The target is 4-hydroxy-3-methylbut-2-en-1-yl diphosphate synthase from Nitrososphaerota, possibly a single domain of it.

Target sequence: MDPRVKKAVAAKIDEAISNADEVYRIQSKLGIAGGADFAFGIAIGRIYNSFHYQTRRILGRNATAAEFSEFLSLLSSRTPEIRRAFSK

Starting nanobody, numbered sequentially along the chain: QVQLQESGGGLVQAGGSLRLSCAASGSFRGILVEGWYRQAPGKQRELVAHSDIHGSEDYADSVKGRFTISRDNAKNTVYLQMNSLKPEDTAVYYCNAMAITRSGEIKKYWGQGTQVTVSS

Structure prediction before any mutation:
Amino acid sequence: MDPRVKKAVAAKIDEAISNADEVYRIQSKLGIAGGADFAFGIAIGRIYNSFHYQTRRILGRNATAAEFSEFLSLLSSRTPEIRRAFSK
Amino acid sequence: QVQLQESGGGLVQAGGSLRLSCAASGSFRGILVEGWYRQAPGKQRELVAHSDIHGSEDYADSVKGRFTISRDNAKNTVYLQMNSLKPEDTAVYYCNAMAITRSGEIKKYWGQGTQVTVSS
């Protein structure tokens, strides 16, 4: 994975952890009764989109399968941390 | 648990072809990335080919134009068609997959390896 893309994705993960309350406020405003699992899903969706967006923005192309595999490894390693941010 | 079983390895003369298969079984919700790696004696394991759910395919430069990765999603099987084989392709070939477990975790799994030997 390009170091610039990796840095941007890592920052988005940190942002998702730090801003869990923002996700819950959006969920509440939209009237969605999905609890923590739904909010976690929104956070994962934001991170997933960030990987593809940053790859296209920085590299001018779609991610390769190898880059996507590396992203999934990064996401998997951080998933327990992300889940804890939404456990309340 | 996900289990990966490789088949199709063997001994072949230079210029020949082999088709490797890797069947995924066990308890999982889906496979996001599949690939083939190889390791020759005294060398580090190297990527041969990847395929993902977006249809992206990557190949090592040394195999481009000769090897083709493909998937049969209904059978949870990935294939590596190896054409124009060279002695340098001699290695143990490993299947690899990143799968979503039933609990929703993303985990990486490896097969046991299949020997490919290309004689001159």

All structures and effects on binding here are computed predictions, not measurements.

## Design 1: position 58

With Asp58 to Thr in CDR2, the nanobody is predicted to associate less readily than the starting sequence. Neither settles into a credible pose, so contacts cannot explain the difference. The start remains the reference, the best design so far and the one each new design modifies.

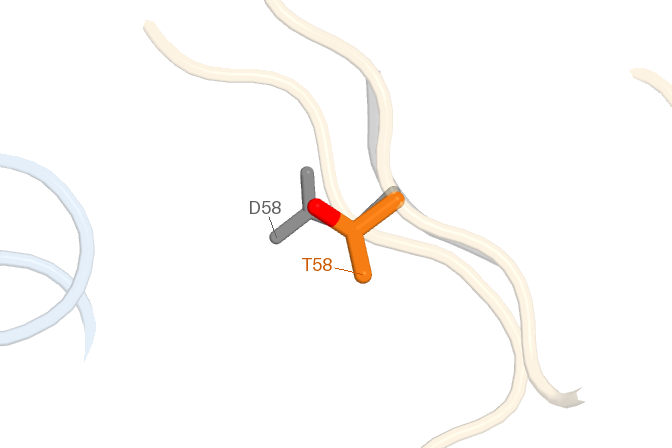
Asp58 to Thr, with the old binder laid onto the new pose and no target residue close enough to draw; close-ups show old side chains gray, new ones orange and target residues blue. Dashes in these pictures mark polar contacts in a single prediction; only those that persist from model to model count as bonds in the text.

## Design 2: positions 50 and 58

For His50 to Val with Asp58 to Thr, the predicted result is improved binding. A defined pose appears: Val50 rests against target Ala65, while Thr58 touches target Ala66 and hydrogen-bonds to the backbone of both alanines. Thr58 alone did not help, so Val50 makes the difference here, perhaps because a compact nonpolar group suits these small residues. Both changes enter the reference.

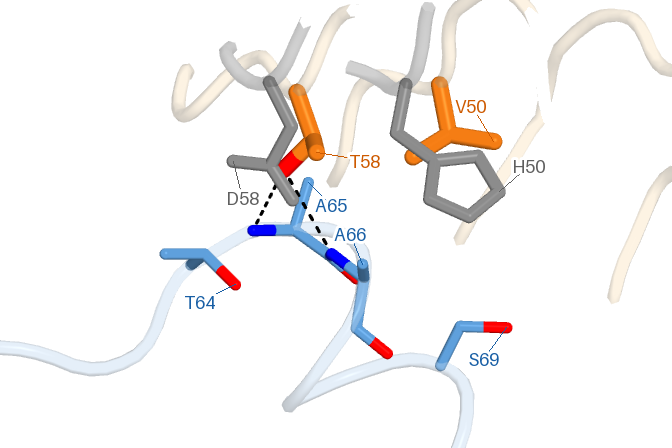
Asp58 to Thr and His50 to Val, with target Thr64, Ala65, Ala66 and Ser69.

## Design 3: positions 56, 103 and 107

Together, Ser56 to Asn, Ser103 to Arg and Lys107 to His likely enhance binding, according to the model. Asn56 keeps serine's contact with target Ala65. In CDR3, where Ser103 only grazed target Arg83, Arg103 makes a backbone hydrogen bond to it despite their like charges. His107 brushes target Ser76, whereas lysine had no lasting contact. The credit cannot be divided, and all three carry forward.

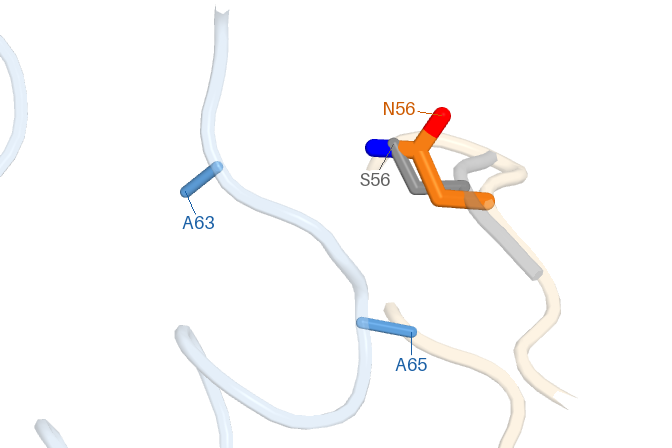
Ser56 to Asn, with target Ala63 and Ala65.

## Design 4: positions 54, 58 and 105

Combining His54 to Glu, Thr58 to Leu and Glu105 to Lys makes predicted binding much weaker, and the pose becomes unreliable. In the reference, His54 hydrogen-bonds to target Tyr48, Thr58 to the target backbone, and Glu105 forms a salt bridge with target Arg83. Leucine has no hydroxyl and lysine could repel the arginine, but no single cause is isolated.

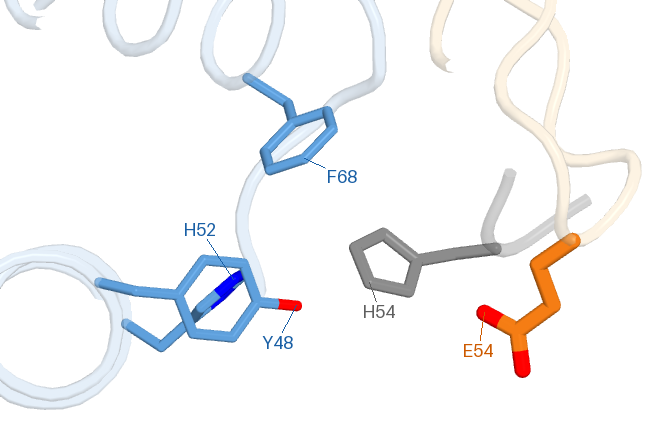
His54 to Glu, laid onto the earlier pose, with target Tyr48, His52 and Phe68.

## Design 5: positions 58 and 105

Once Thr58 to Lys and Glu105 to Asp are made, the modelled interaction is badly undermined, with no dependable pose. Lysine may be too long to reproduce threonine's bonds at target Ala65 and Ala66. Aspartate keeps the charge that suits target Arg83 but has less reach. Either could be responsible.

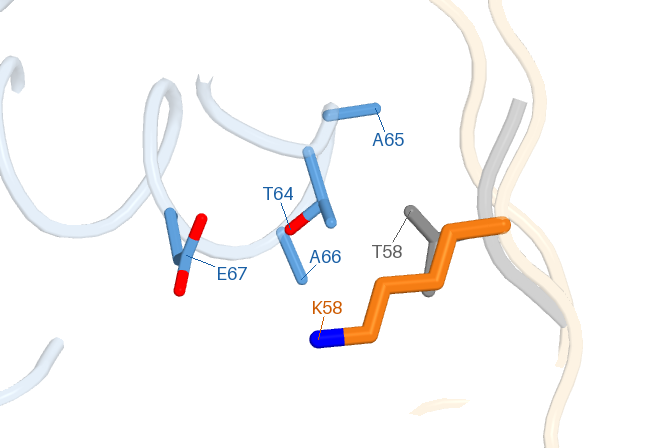
Thr58 to Lys, laid onto the earlier pose, with target Thr64, Ala65, Ala66 and Glu67.

## Design 6: positions 33, 50 and 98

The variant with Val33 to Tyr, Val50 to Glu and Met98 to Phe is predicted to associate far less readily, and cannot be placed with confidence. In the reference, Val33 of CDR1 sits against target Phe68, Ser69 and Leu72, and Met98 also meets that leucine. Added bulk may crowd this surface, or Glu50 may bury a charge against the target's alanines.

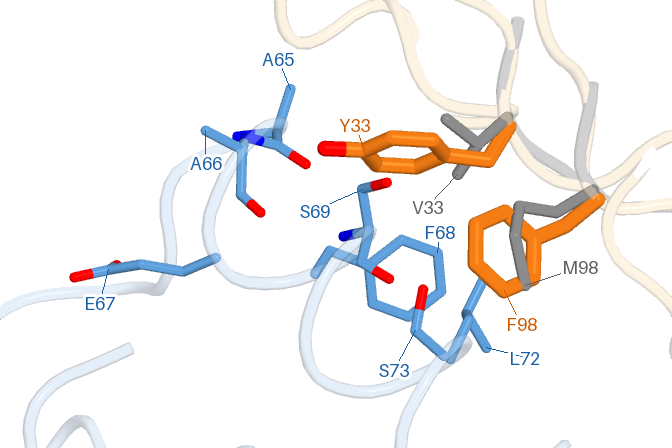
Val33 to Tyr and Met98 to Phe, laid onto the earlier pose, with target Ala65 through Ser69, Leu72 and Ser73.

## Design 7: position 98

For Met98 to Phe alone, the prediction is greatly improved binding. Methionine reached only target Leu72, while the ring also covers target Ser69 and Ser73, probably fitting the helix face more fully. Binder Glu105 gains contact with target Phe40. This points to the changes at 33 or 50 as the problem in design 6. Phe98 joins the reference.

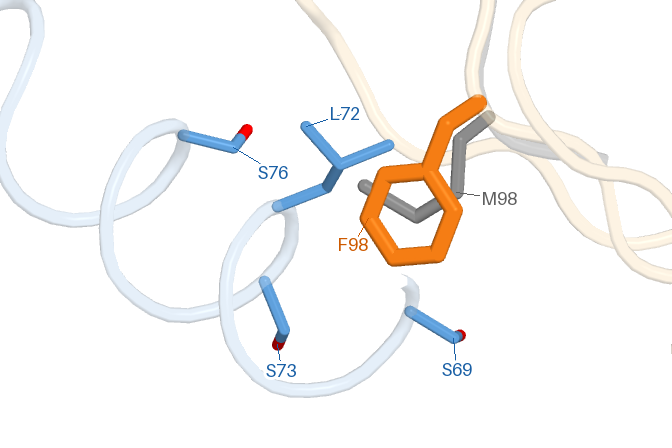
Met98 to Phe, with target Ser69, Leu72, Ser73 and Ser76.

## Design 8: positions 32 and 98

Leu32 to Asp with Phe98 to Trp likely diminishes binding sharply, the model says, leaving no trustworthy pose. Both original residues lean on target Leu72. Aspartate is a poor partner for that nonpolar side chain, and tryptophan may be too large, though the two effects are not separated.

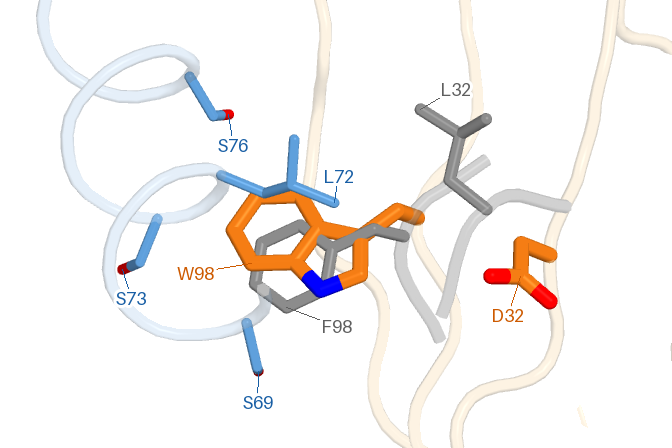
Phe98 to Trp and Leu32 to Asp, laid onto the earlier pose, with target Ser69, Leu72, Ser73 and Ser76.

## Design 9: position 52

Asp52 to Gln makes computed binding much weaker. Aspartate lies against target Ala65 and Phe68, but glutamine keeps only Phe68, and binder Val50 loses target Ala66. The longer, neutral side chain may disturb how CDR2 sits on the helix.

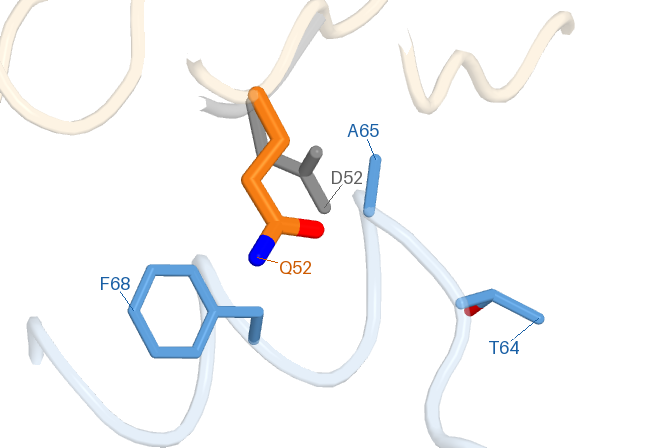
Asp52 to Gln, with target Thr64, Ala65 and Phe68.

## Design 10: positions 33 and 104

With Val33 to Leu and Gly104 to Phe, the predicted interaction is strengthened. Gly104 hardly reached target Phe40, whereas Phe104 spreads across target Asp37, Phe40 and Gly41. Leu33 keeps target Phe68 and Ser69 but gives up Leu72, and binder His54 gains a hydrogen bond to target His52. The new aromatic contact is a plausible but unisolated source of the gain. Both changes are kept.

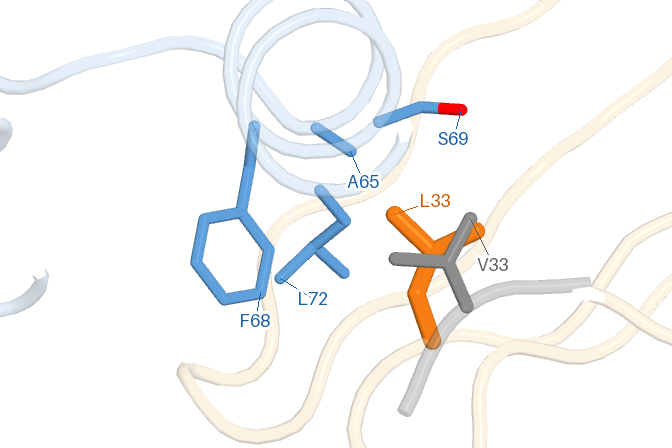
Val33 to Leu, with target Ala65, Phe68, Ser69 and Leu72.

## Design 11: position 33

The Leu33 to Pro variant is expected to associate far less readily. Proline holds neither of leucine's contacts, binder Leu32 leaves target Leu72, and binder His54 leaves target His52. New polar contacts from binder Arg29 and Glu34 do not compensate. Proline's constrained backbone may reshape CDR1.

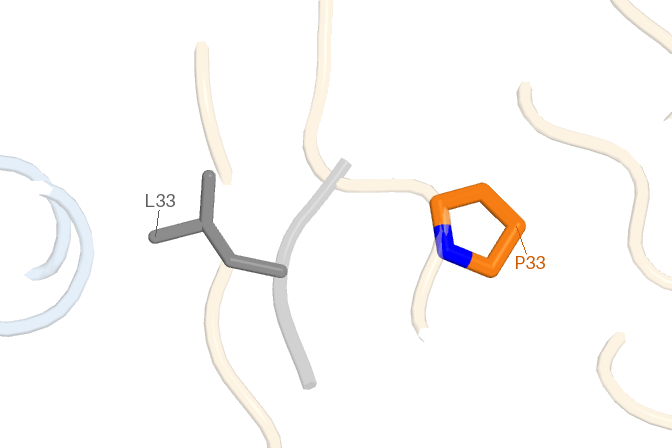
Leu33 to Pro, with the old binder laid onto the new pose and no target residue close enough to draw.

## Design 12: position 53

For Ile53 to Phe, predicted binding is essentially unchanged. Isoleucine skims target Tyr48 and Phe68. The ring sits more firmly on Phe68, but binder His54 loses target His52, which may offset that. The reference keeps Ile53.

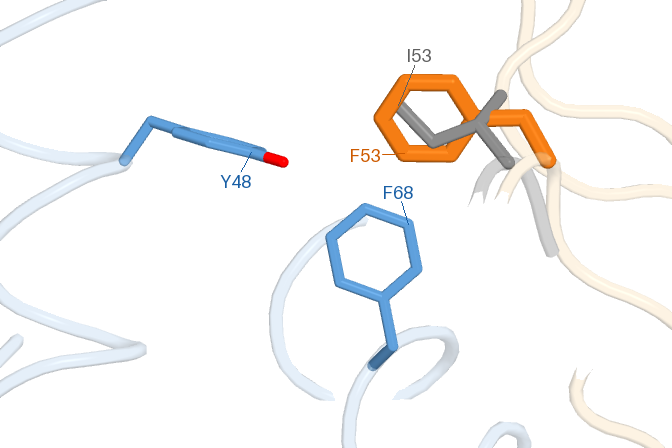
Ile53 to Phe, with target Tyr48 and Phe68.

## Design 13: positions 33 and 106

In the model, Leu33 to Ser with Ile106 to Val likely enhances binding. Ser33 only brushes the helix that leucine pressed against. Val106 keeps isoleucine's contact with target Leu72 and backbone hydrogen bond to target Ser76, and adds target Leu75. Binder His54 gains target Phe68. Smaller side chains may let the surfaces settle together, and the pair becomes part of the reference.

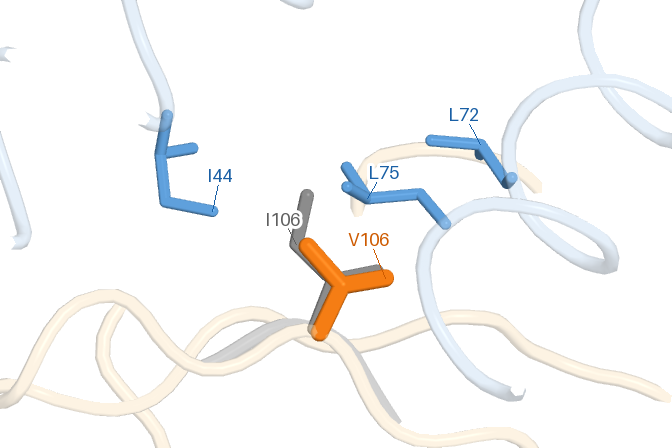
Ile106 to Val, with target Ile44, Leu72 and Leu75.

## Design 14: positions 53, 57 and 105

Together, Ile53 to Ala, Glu57 to Gly and Glu105 to Asp make predicted binding much weaker. Asp105 retains the salt bridge to target Arg83 and contact with Thr79, but loses glutamate's packing against Phe40 and Arg83. Ala53 drops its light contacts, while Gly57 still grazes target Ala65. Binder His54 loses target Tyr48 and Phe68, so a loosened CDR2 could matter as much as the shorter acid.

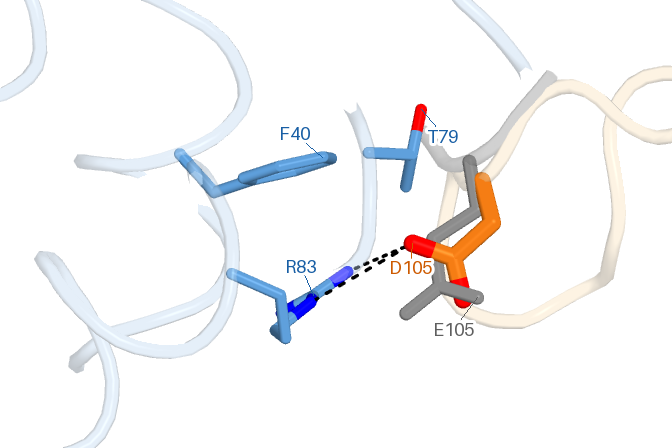
Glu105 to Asp, with target Phe40, Thr79 and Arg83.

## Design 15: positions 104 and 108

After Phe104 to Leu and Lys108 to His, the computed interaction is severely undermined and the pose is uncertain. Leucine may not replace the ring's broad contact around target Phe40, and histidine may be too short for lysine's hydrogen bond to target Ser73. Their shares are unknown.

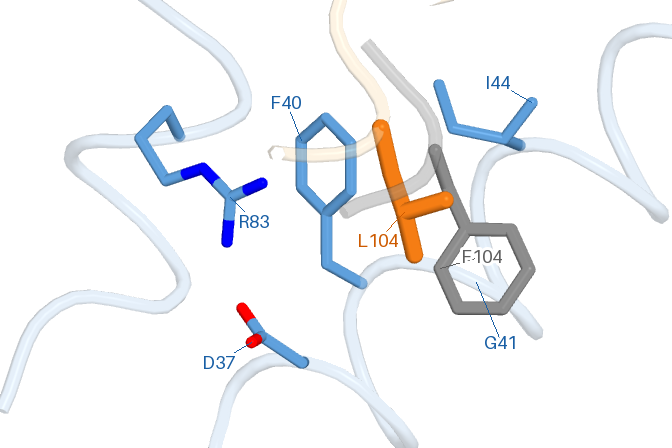
Phe104 to Leu, laid onto the earlier pose, with target Asp37, Phe40, Gly41, Ile44 and Arg83.

## Design 16: positions 54 and 106

With His54 to Phe and Val106 to Ile, the nanobody is predicted to associate less readily. Phe54 touches target Tyr48 and Phe68 but cannot make histidine's hydrogen bond. Ile106 loses target Leu75 and the bond to Ser76, and binder Phe104 slips off target Phe40 and Gly41. Isoleucine made that bond in earlier designs, so its size alone is an incomplete explanation.

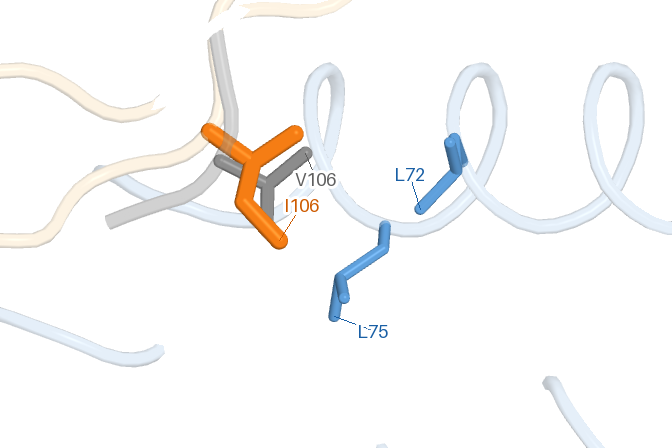
Val106 to Ile, with target Leu72 and Leu75.

## Design 17: positions 50 and 53

For Val50 to Ile with Ile53 to Met, predicted binding is about the same as the reference. Ile50 meets target Ala65 and Ala66 just as valine does, and Met53 firms up a light contact with target Phe68 to no evident benefit. Neither change is kept.

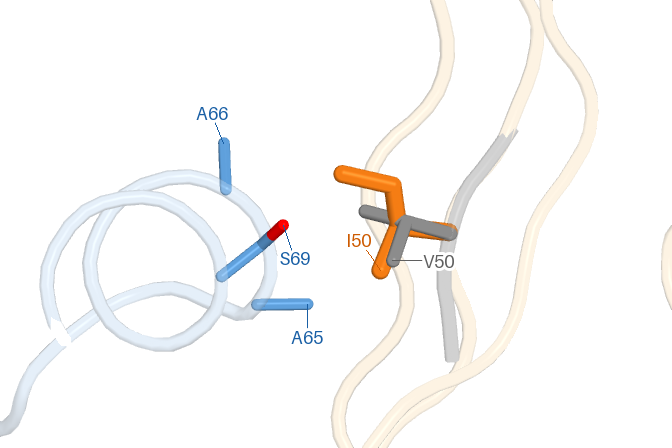
Val50 to Ile, with target Ala65, Ala66 and Ser69.

## What the predictions favor

Design 13 is the best overall, with a confidently modelled interface and far better predicted binding than the start.

Final sequence: QVQLQESGGGLVQAGGSLRLSCAASGSFRGILSEGWYRQAPGKQRELVAVSDIHGNETYADSVKGRFTISRDNAKNTVYLQMNSLKPEDTAVYYCNAFAITRRFEVHKYWGQGTQVTVSS

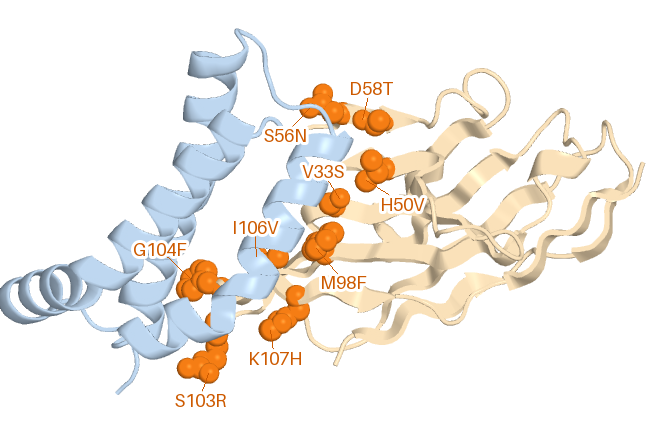
The final complex, with the target pale blue, the binder pale orange and side chains that differ from the start as orange spheres.

Around target Ala65, Ala66 and Phe68, the predictions favor valine or isoleucine at binder position 50, threonine at 58 to bond with the backbone, and the short Asp52. His54 adds a hydrogen bond to target Tyr48. Position 53 tolerates several large nonpolar residues.

Around target Leu72, they favor nonpolar cover from binder Leu32, Val106 and especially Phe98, the clearest single gain. Alongside, the Val106 backbone bonds to target Ser76 and Lys108 to target Ser73. A small serine suffices at 33.

Near target Phe40, they favor the Phe104 ring, flanked by salt bridges from binder Arg103 to target Asp37 and binder Glu105 to target Arg83.

The clearest changes to avoid are proline at 33 and glutamine at 52. Acids at 32 or 50, tyrosine at 33, tryptophan at 98, leucine at 104, and replacements for Thr58, His54, Glu105 or Lys108 also accompany weaker predicted binding, but only in combinations, so the case against each is less certain.